Engineer: This site mixes greasy and charged side chains, so a binder must cover the former without stranding the latter. The target is a histidine phosphatase family protein from Actinomycetes: MVTYVLRHGRTAYSASYRVNGDPQIPVYLDRTGRVQCREARDTLPPQTLASCVSSPFPRAIQTARLLTADRPPDIQVDPSLGEIDYGEFEGGPFTAYARWLTSHGPHARPAGAGESQHEALTRMLRGLRRCLQLPGPRLVVTHGLLLSVLAARRLDGHVCFPEALYATPRLYSDHDLTQVLDRLLGELAACPADSSLLPVREPGQLDTFGPTSAHPEEEDAHA
The starting minibinder, two helices and a tail, is: SSRLKKKILEKIDEIEKVIEEINEVMKEIKKSNNPEEREKLIEELEKLIKKYKKLKSKYYFVPFV

Computed backbone of the complex, before any changes:
């Protein structure tokens, strides 16, 4: 069976370079985000889906509704697929959070946050693995952090986390998704408590290709 | 590694500087009543946005939000 995993569509916070990890704050898809979702729907056969799961965030639910065109299956909301709790960084510039994270590492919790990045990723990966128990084919709508980690590559001794495109489904077989999730969860569990960056032990076949400009068409990552 | 941290922090500084420039040009666009001046400012804004996306896309060492 197959699973389609995607990041929600573009929001107004993208245009202001701001982070949101509180689902009660009403961050919705903007016009570009709604167009992205309708275009993604046209590339998917929603009538062949047996399951649809969404993060509880309004932007993710909107994305799921647009991709399914309000047809079966019903959208299941799974809190485990929600965005990271940014704590003191909520609503602020993503660069403030990125700087703090780079300095303190993935095991630290921001002030006011209920989780670290390591804890949030473990939660999201486990949530996605549980989705494999649902009837396939499956649609899973989540956030850029999880998509970037799923797409992580080793380049010149570094782990690269490509930025996820908005509303762009990535297709996995049950085998491939199980394999990548078990590997990533194993790597997170082996991560030292004082690590500055997340470890990735696979894949050895990641090559020396430079970072892709996977987002030049996404000039409006901030729109 | 400590060297990687320094590279990431330097990249974040570059990105912040471009965001500040974008914000300044946007303020100038809001204040401008001259259509020719506004068009020139919009062209500058487009160049800055391209610069921002290029900086962000080349360095993926910290997962993005």
């Amino acid at each position: 069976m197959v699973t389609y995993v995607l990041r929600h569509g573009r929001t107004a916070y993208s245009a202001s370079y701001r982070v949101n990890g509180d689902p009660q704050i009403p961050v919705y898809l903007d016009r570009t985000g709604r167009v992205q979702c309708r275009e993604a729907r046209d590339t998917l056969p929603p009538q062949t889906l047996a399951s649809c799961v969404s993060s509880p965030f309004p932007r993710a639910i909107q994305t799921a509704r647009l991709l399914t065109a309000d047809r079966p299956p019903d959208i299941q909301v799974d809190p485990s697929l929600g965005e990271i709790d940014y704590g003191e960084f909520e609503g602020g510039p993503f660069t403030a959070y990125a700087r703090w994270l780079t300095s303190h590492g993935p095991h630290a919790r921001p002030a006011g946050a209920g989780e670290s990045q390591h804890e949030a990723l473990t939660r999201m990966l486990r949530g996605l693995r549980r989705c494999l128990q649902l009837p396939g084919p499956r649609l899973v709508v989540t956030h850029g952090l999880l998509l970037s980690v799923l797409a992580a590559r080793r380049l010149d001794g570094h782990v690269c986390f490509p930025e996820a495109l908005y509303a762009t489904p990535r297709l996995y077989s049950d085998h491939d998704l199980t394999q990548v999730l078990d590997r990533l969860l194993g790597e997170l569990a082996a991560c030292p408590a004082d690590s500055s960056l997340l470890p990735v032990r696979e894949p050895g076949q990641l090559d020396t290709f430079g970072p892709t400009s996977a987002h030049p068409e996404e000039e409006d990552a901030h729109a | 590694s400590s060297r990687l941290k320094k590279k990431i922090l330097e990249k974040i500084d570059e990105i912040e500087k471009v965001i500040e420039e974008i914000n300044e040009v946007m303020k100038e666009i809001k204040k401008s009543n001259n259509p020719e001046e506004r068009e020139k400012l919009i062209e500058e804004l487009e160049k800055l946005i391209k610069k921002y996306k290029k900086l962000k896309s080349k360095y993926y060492f910290v997962p993005f939000v």

Analyst: Structures and binding changes alike are computed predictions, not measurements.

Engineer: Is the predicted effect of Ile12Lys + Asp13Ser + Tyr52Asp + Phe64Leu on affinity positive, negative or null?

Analyst: Strongly negative, so the start stands. Originally, Ile12 packs against target Thr95, Ala98 and Arg99, Asp13 pairs with that arginine, and Tyr52 meets target Tyr17. The variant has no reliable pose, so its contacts cannot be read.

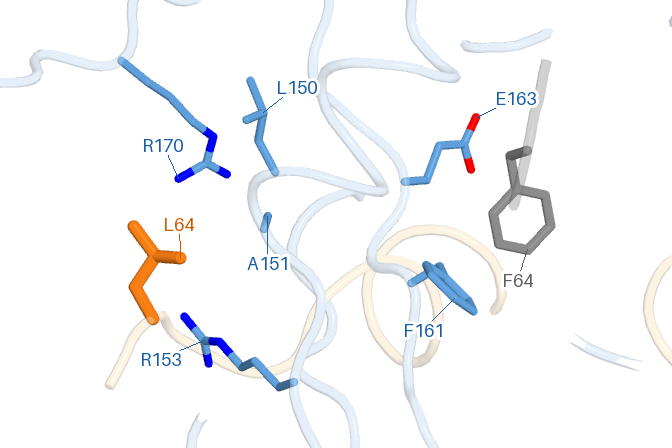
Phe64Leu on the earlier pose near target Phe161 and Glu163, with the old side chain gray, the new orange and target residues blue. Dashes in these pictures mark polar contacts in a single prediction; some don't hold up in repeat predictions, and the text doesn't count them.

Engineer: Briefly, Met26Gln + Phe64Pro and binding?

Analyst: Predicted to improve it, making this the best design so far. Gln26 in the first helix grazes target Ala15, and Pro64, like the phenylalanine, makes only glancing contacts. The binder shifts, bringing Ile22 onto target Tyr17, which may help.

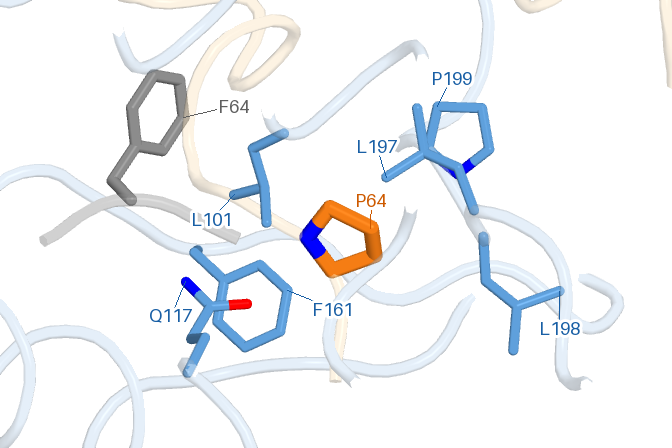
Phe64Pro, with the old binder laid onto the new pose, near target Gln117 and Phe161.

Engineer: After Lys7Pro + Ile22Leu + Tyr52Arg, does the binder attach better?

Analyst: No, far less well in the model. Position 7 loses its salt bridge to target Glu202, and position 22 leaves target Tyr17, although Arg52 hydrogen-bonds to that tyrosine. Proline may also disrupt the first helix.

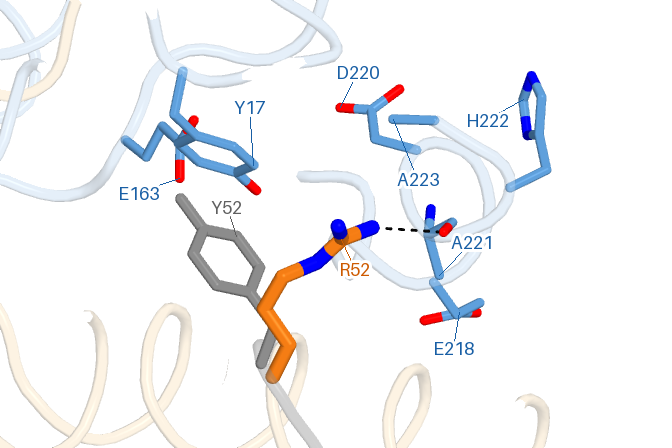
Tyr52Arg near target Tyr17 and Glu163.

Engineer: After Ile19Phe + Tyr52Asn, how well does it bind?

Analyst: Probably much less well. Both still touch target Tyr17, but position 19 trades target Phe94 for Ser16 and Pro93. The binder's Glu16 loses its hydrogen bond to target Thr95, suggesting that the helix is displaced.

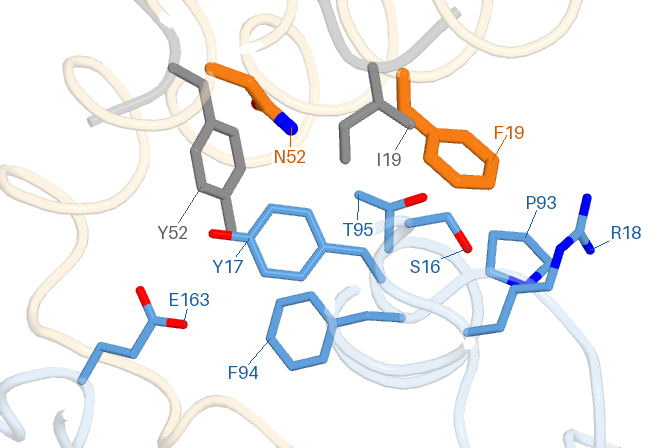
Ile19Phe + Tyr52Asn near target Tyr17 and Phe94.

Engineer: Which way does Val62Pro move predicted affinity?

Analyst: Neither, and it is not kept. This tail valine brushes target Phe161, while proline brushes target Leu101, Leu198 and Pro199. Neither is firmly packed.

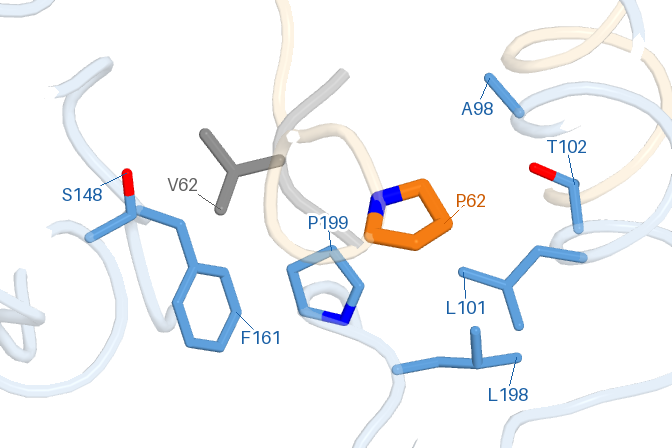
Val62Pro near target Leu101, Phe161 and Leu198.

Engineer: Ile49Glu + Lys53Arg + Lys56Ile and binding?

Analyst: A predicted improvement, and all three second-helix mutations carry forward. Positions 49 and 53 contribute little contact before or after. Ile56 replaces a salt bridge to target Glu163 with packing, and the tail settles against target Leu101, Leu145 and Glu163, perhaps compensating.

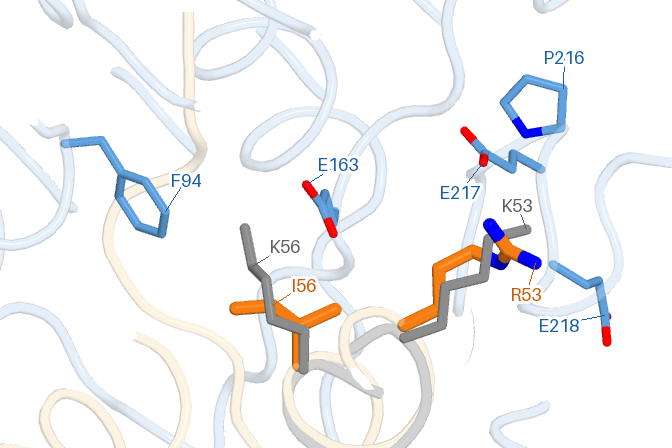
Lys53Arg + Lys56Ile near target Phe94 and Glu163.

Engineer: Does Asn23Leu + Phe61Tyr + Val62Pro + Val65Gly make it attach better?

Analyst: Yes, by prediction, and this becomes the best design so far. Leu23 packs against target Ser16, and Tyr61 against target Leu101. Pro62 now nestles among target Gln117, Leu145, Val149 and Phe161. Terminal Gly65 gives up valine's packing but extends its backbone hydrogen bonding from target Arg7 to His8 and Glu83 as well. Val62Pro was neutral alone, so any benefit from it seems to depend on its surroundings.

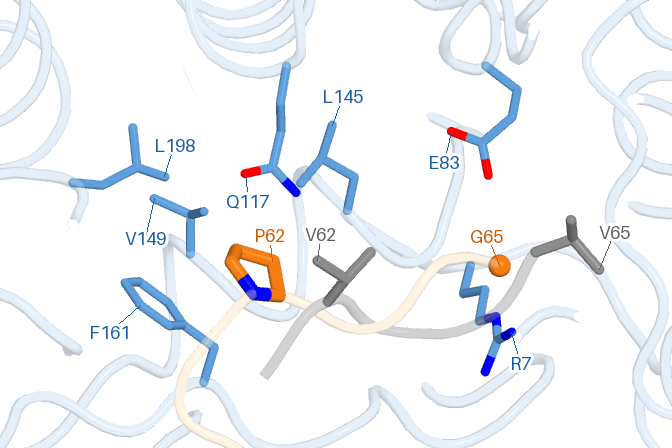
Val65Gly + Val62Pro near target Arg7, Glu83, Leu145 and Phe161.

Engineer: How well does it bind after Tyr60Pro?

Analyst: Probably better, so the proline stays. Tyrosine's packing on target His158 gives way to a light touch on target Phe161. However, binder Tyr59 gains a hydrogen bond to target Thr102, and Pro62's backbone gains one to target Gln117. Proline restricts backbone rotation, which plausibly positions these neighbours.

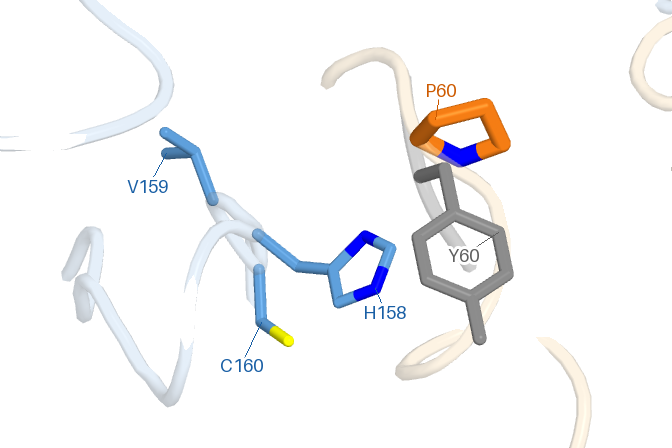
Tyr60Pro near target His158 and Cys160.

Engineer: Is Glu16Asp + Ile22Met + Tyr59Lys positive, negative or null?

Analyst: Negative for predicted affinity. Asp16 and Met22 keep their predecessors' partners. Lys59 abandons target Ala98 and Thr102 for the backbone of target Phe161, and binder Tyr61 loses its packing. A dislodged tail may be the cost.

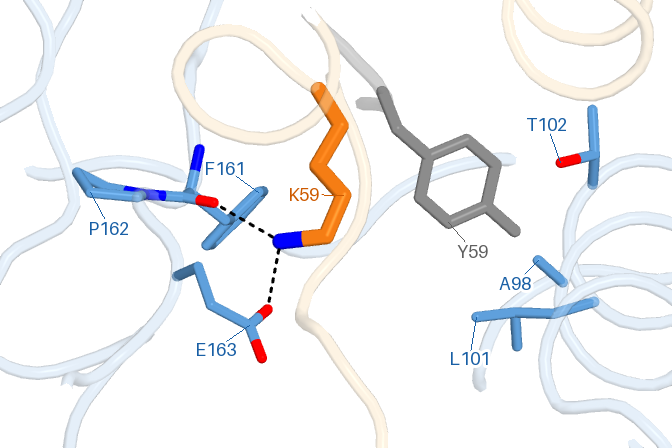
Tyr59Lys near target Ala98, Thr102 and Phe161.

Engineer: In brief, Asp13Phe + Pro62Tyr + Pro64Ala?

Analyst: Predicted to impair binding. Phe13 forfeits the salt bridge to target Arg99. Tyr62 keeps only target Phe161 from proline's pocket. Pro64 packs against target Tyr86, Phe94 and Tyr97, whereas alanine just grazes Tyr86. Any of these losses could matter.

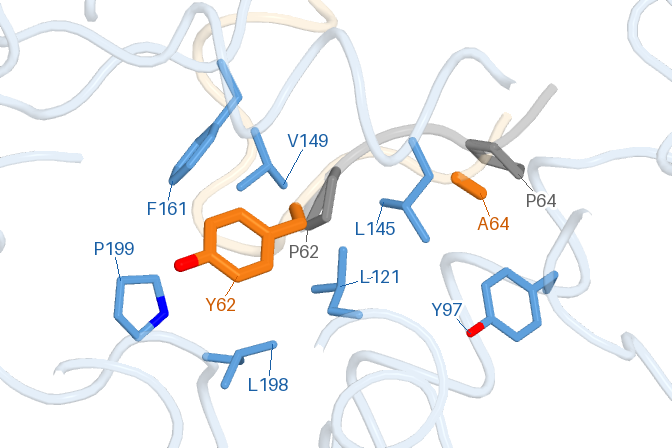
Pro62Tyr + Pro64Ala near target Tyr97, Leu145 and Phe161.

Engineer: Does it attach better with Tyr61Met?

Analyst: No, less well in the prediction. Methionine still touches target Leu101, but loses target Pro106 and the hydrogen bond to target Ser195's backbone. Binder Tyr59 loses its hydrogen bonds too. The ring and hydroxyl probably help brace this stretch.

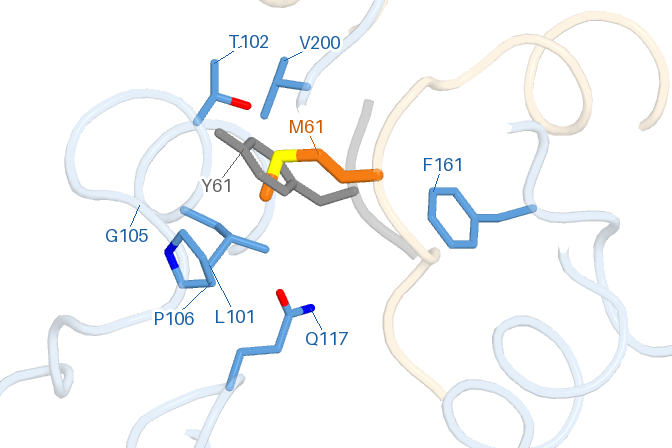
Tyr61Met near target Leu101, Thr102 and Pro106.

Engineer: How does binding fare after Ile15Leu + Glu49Lys + Pro60Tyr + Pro64Glu?

Analyst: Probably far worse. Leu15 and Tyr60 gain packing on target Phe94 and Phe161 respectively, while position 49 stays peripheral. Glu64 pairs with target Arg7 but leaves the aromatic cluster. Losing both prolines may loosen the tail, and restoring Tyr60 undoes an earlier gain.

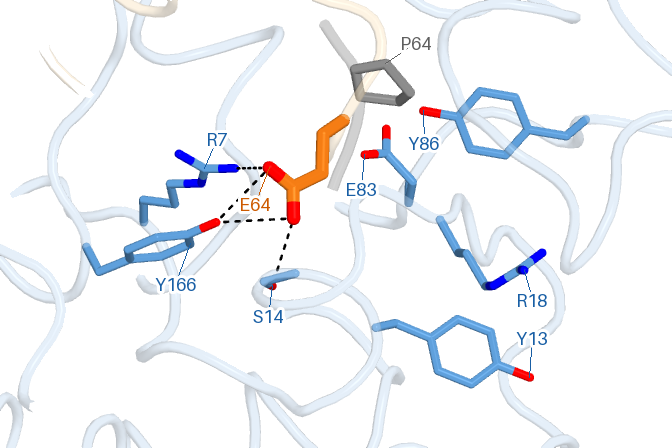
Pro64Glu near target Arg7, Tyr86 and Tyr166.

Engineer: What is the effect of Leu9Gly + Tyr52Lys + Tyr61Ile + Gly65Leu on affinity?

Analyst: Negative, as computed. Gly9 loses leucine's packing on target Arg99 and Thr102, Ile61 loses tyrosine's contacts, and Leu65 loses glycine's backbone hydrogen bonds. Lys52's new salt bridge to target Glu163 apparently cannot compensate.

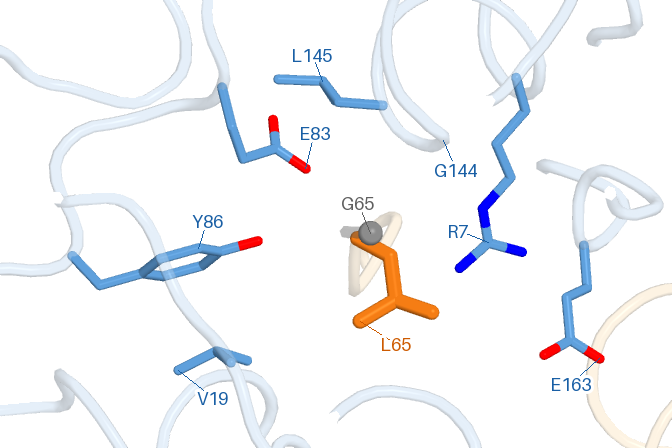
Gly65Leu near target Arg7, Glu83 and Gly144.

Engineer: And Ile8Thr + Ile56Val + Gly65Phe?

Analyst: Expected to impair binding. Thr8 stays against target Thr102, but the shorter Val56 no longer reaches target Phe94. Phe65 packs there instead, giving up glycine's hydrogen bonds for one to target Tyr86. Its bulk may keep the terminus out of that polar pocket.

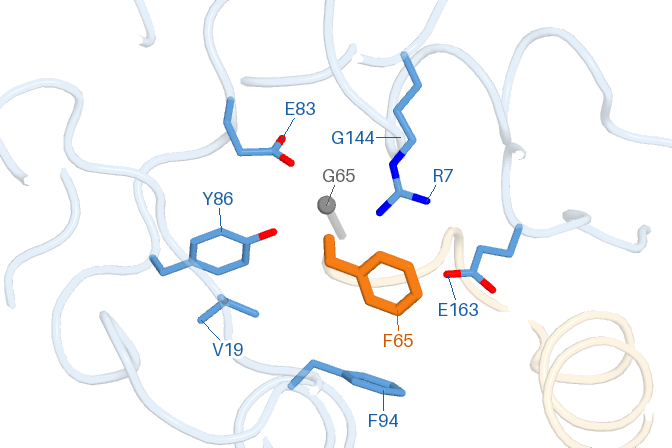
Gly65Phe near target Arg7, Tyr86 and Phe94.

Engineer: After Ile12Val + Glu49Tyr + Gly65Arg, does it attach better?

Analyst: No, it is predicted to attach about as before, so these are not kept. Val12 retains isoleucine's contacts, and Tyr49 remains marginal. Arg65 loses glycine's network and sits near the like-charged target Arg7, but forms a salt bridge with target Glu163 and hydrogen bonds to target Ser14 and Tyr166. These may offset the loss.

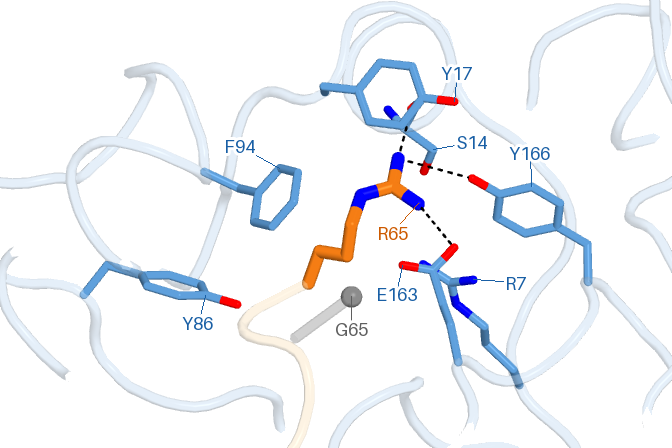
Gly65Arg near target Arg7, Glu163 and Tyr166.

Engineer: How well does it bind after Lys5Pro + Ile15Val + Glu16Leu?

Analyst: Probably much less well. Pro5 loses lysine's hydrogen bond to target Ser103, and Val15 loses a faint contact. Leu16 packs against target Thr95 and Arg99 but cannot supply glutamate's hydrogen bond or salt bridge. Binder Ile8 and Leu9 also lose their packing, perhaps because proline distorts the helix.

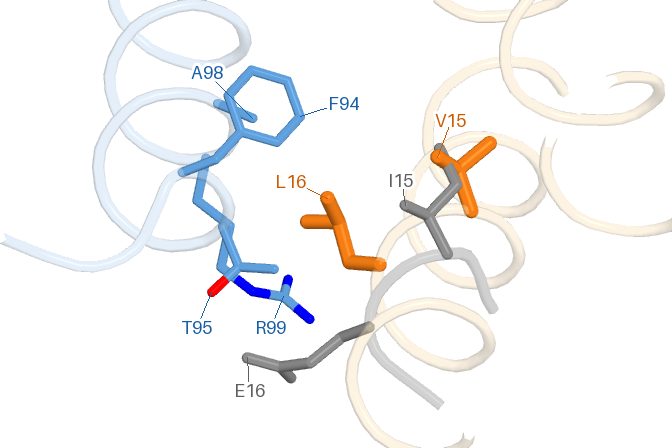
Glu16Leu + Ile15Val near target Thr95 and Arg99.

Engineer: Which design is best overall?

Analyst: The one completed by Tyr60Pro, with a confidently modelled interface and far better predicted binding than the start: SSRLKKKILEKIDEIEKVIEEILEVQKEIKKSNNPEEREKLIEELEKLEKKYRKLISKYPYPPPG

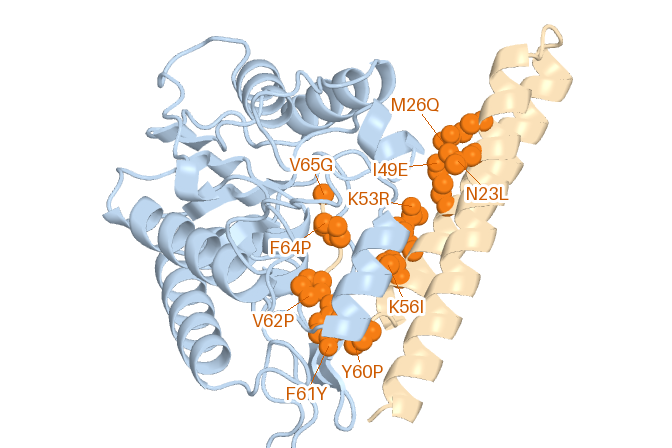
The final complex, with the target pale blue, the binder pale orange and side chains that differ from the start as orange spheres.

Engineer: What does this target want from a binder?

Analyst: The predictions favor a first helix with aliphatic side chains at 8, 9 and 12 and acids at 13 and 16, facing the target from Thr95 to Thr102. Binder Ile19, Ile22 and Tyr52 cover target Tyr17, and Ile56 meets target Phe94.

In the tail, they favor tyrosines at 59 and 61 for packing and hydrogen bonding, and prolines at 60, 62 and 64, the last two filling hydrophobic pockets. Gly65 bonds through its backbone near target Arg7, although arginine appears tolerable there.

Designs fare worse with first-helix prolines, replacements for Tyr52, lost acids beside target Arg99, or bulky hydrophobic residues at 65. Those mutations all come in groups, so the clearest individual evidence is for Pro60 and Tyr61.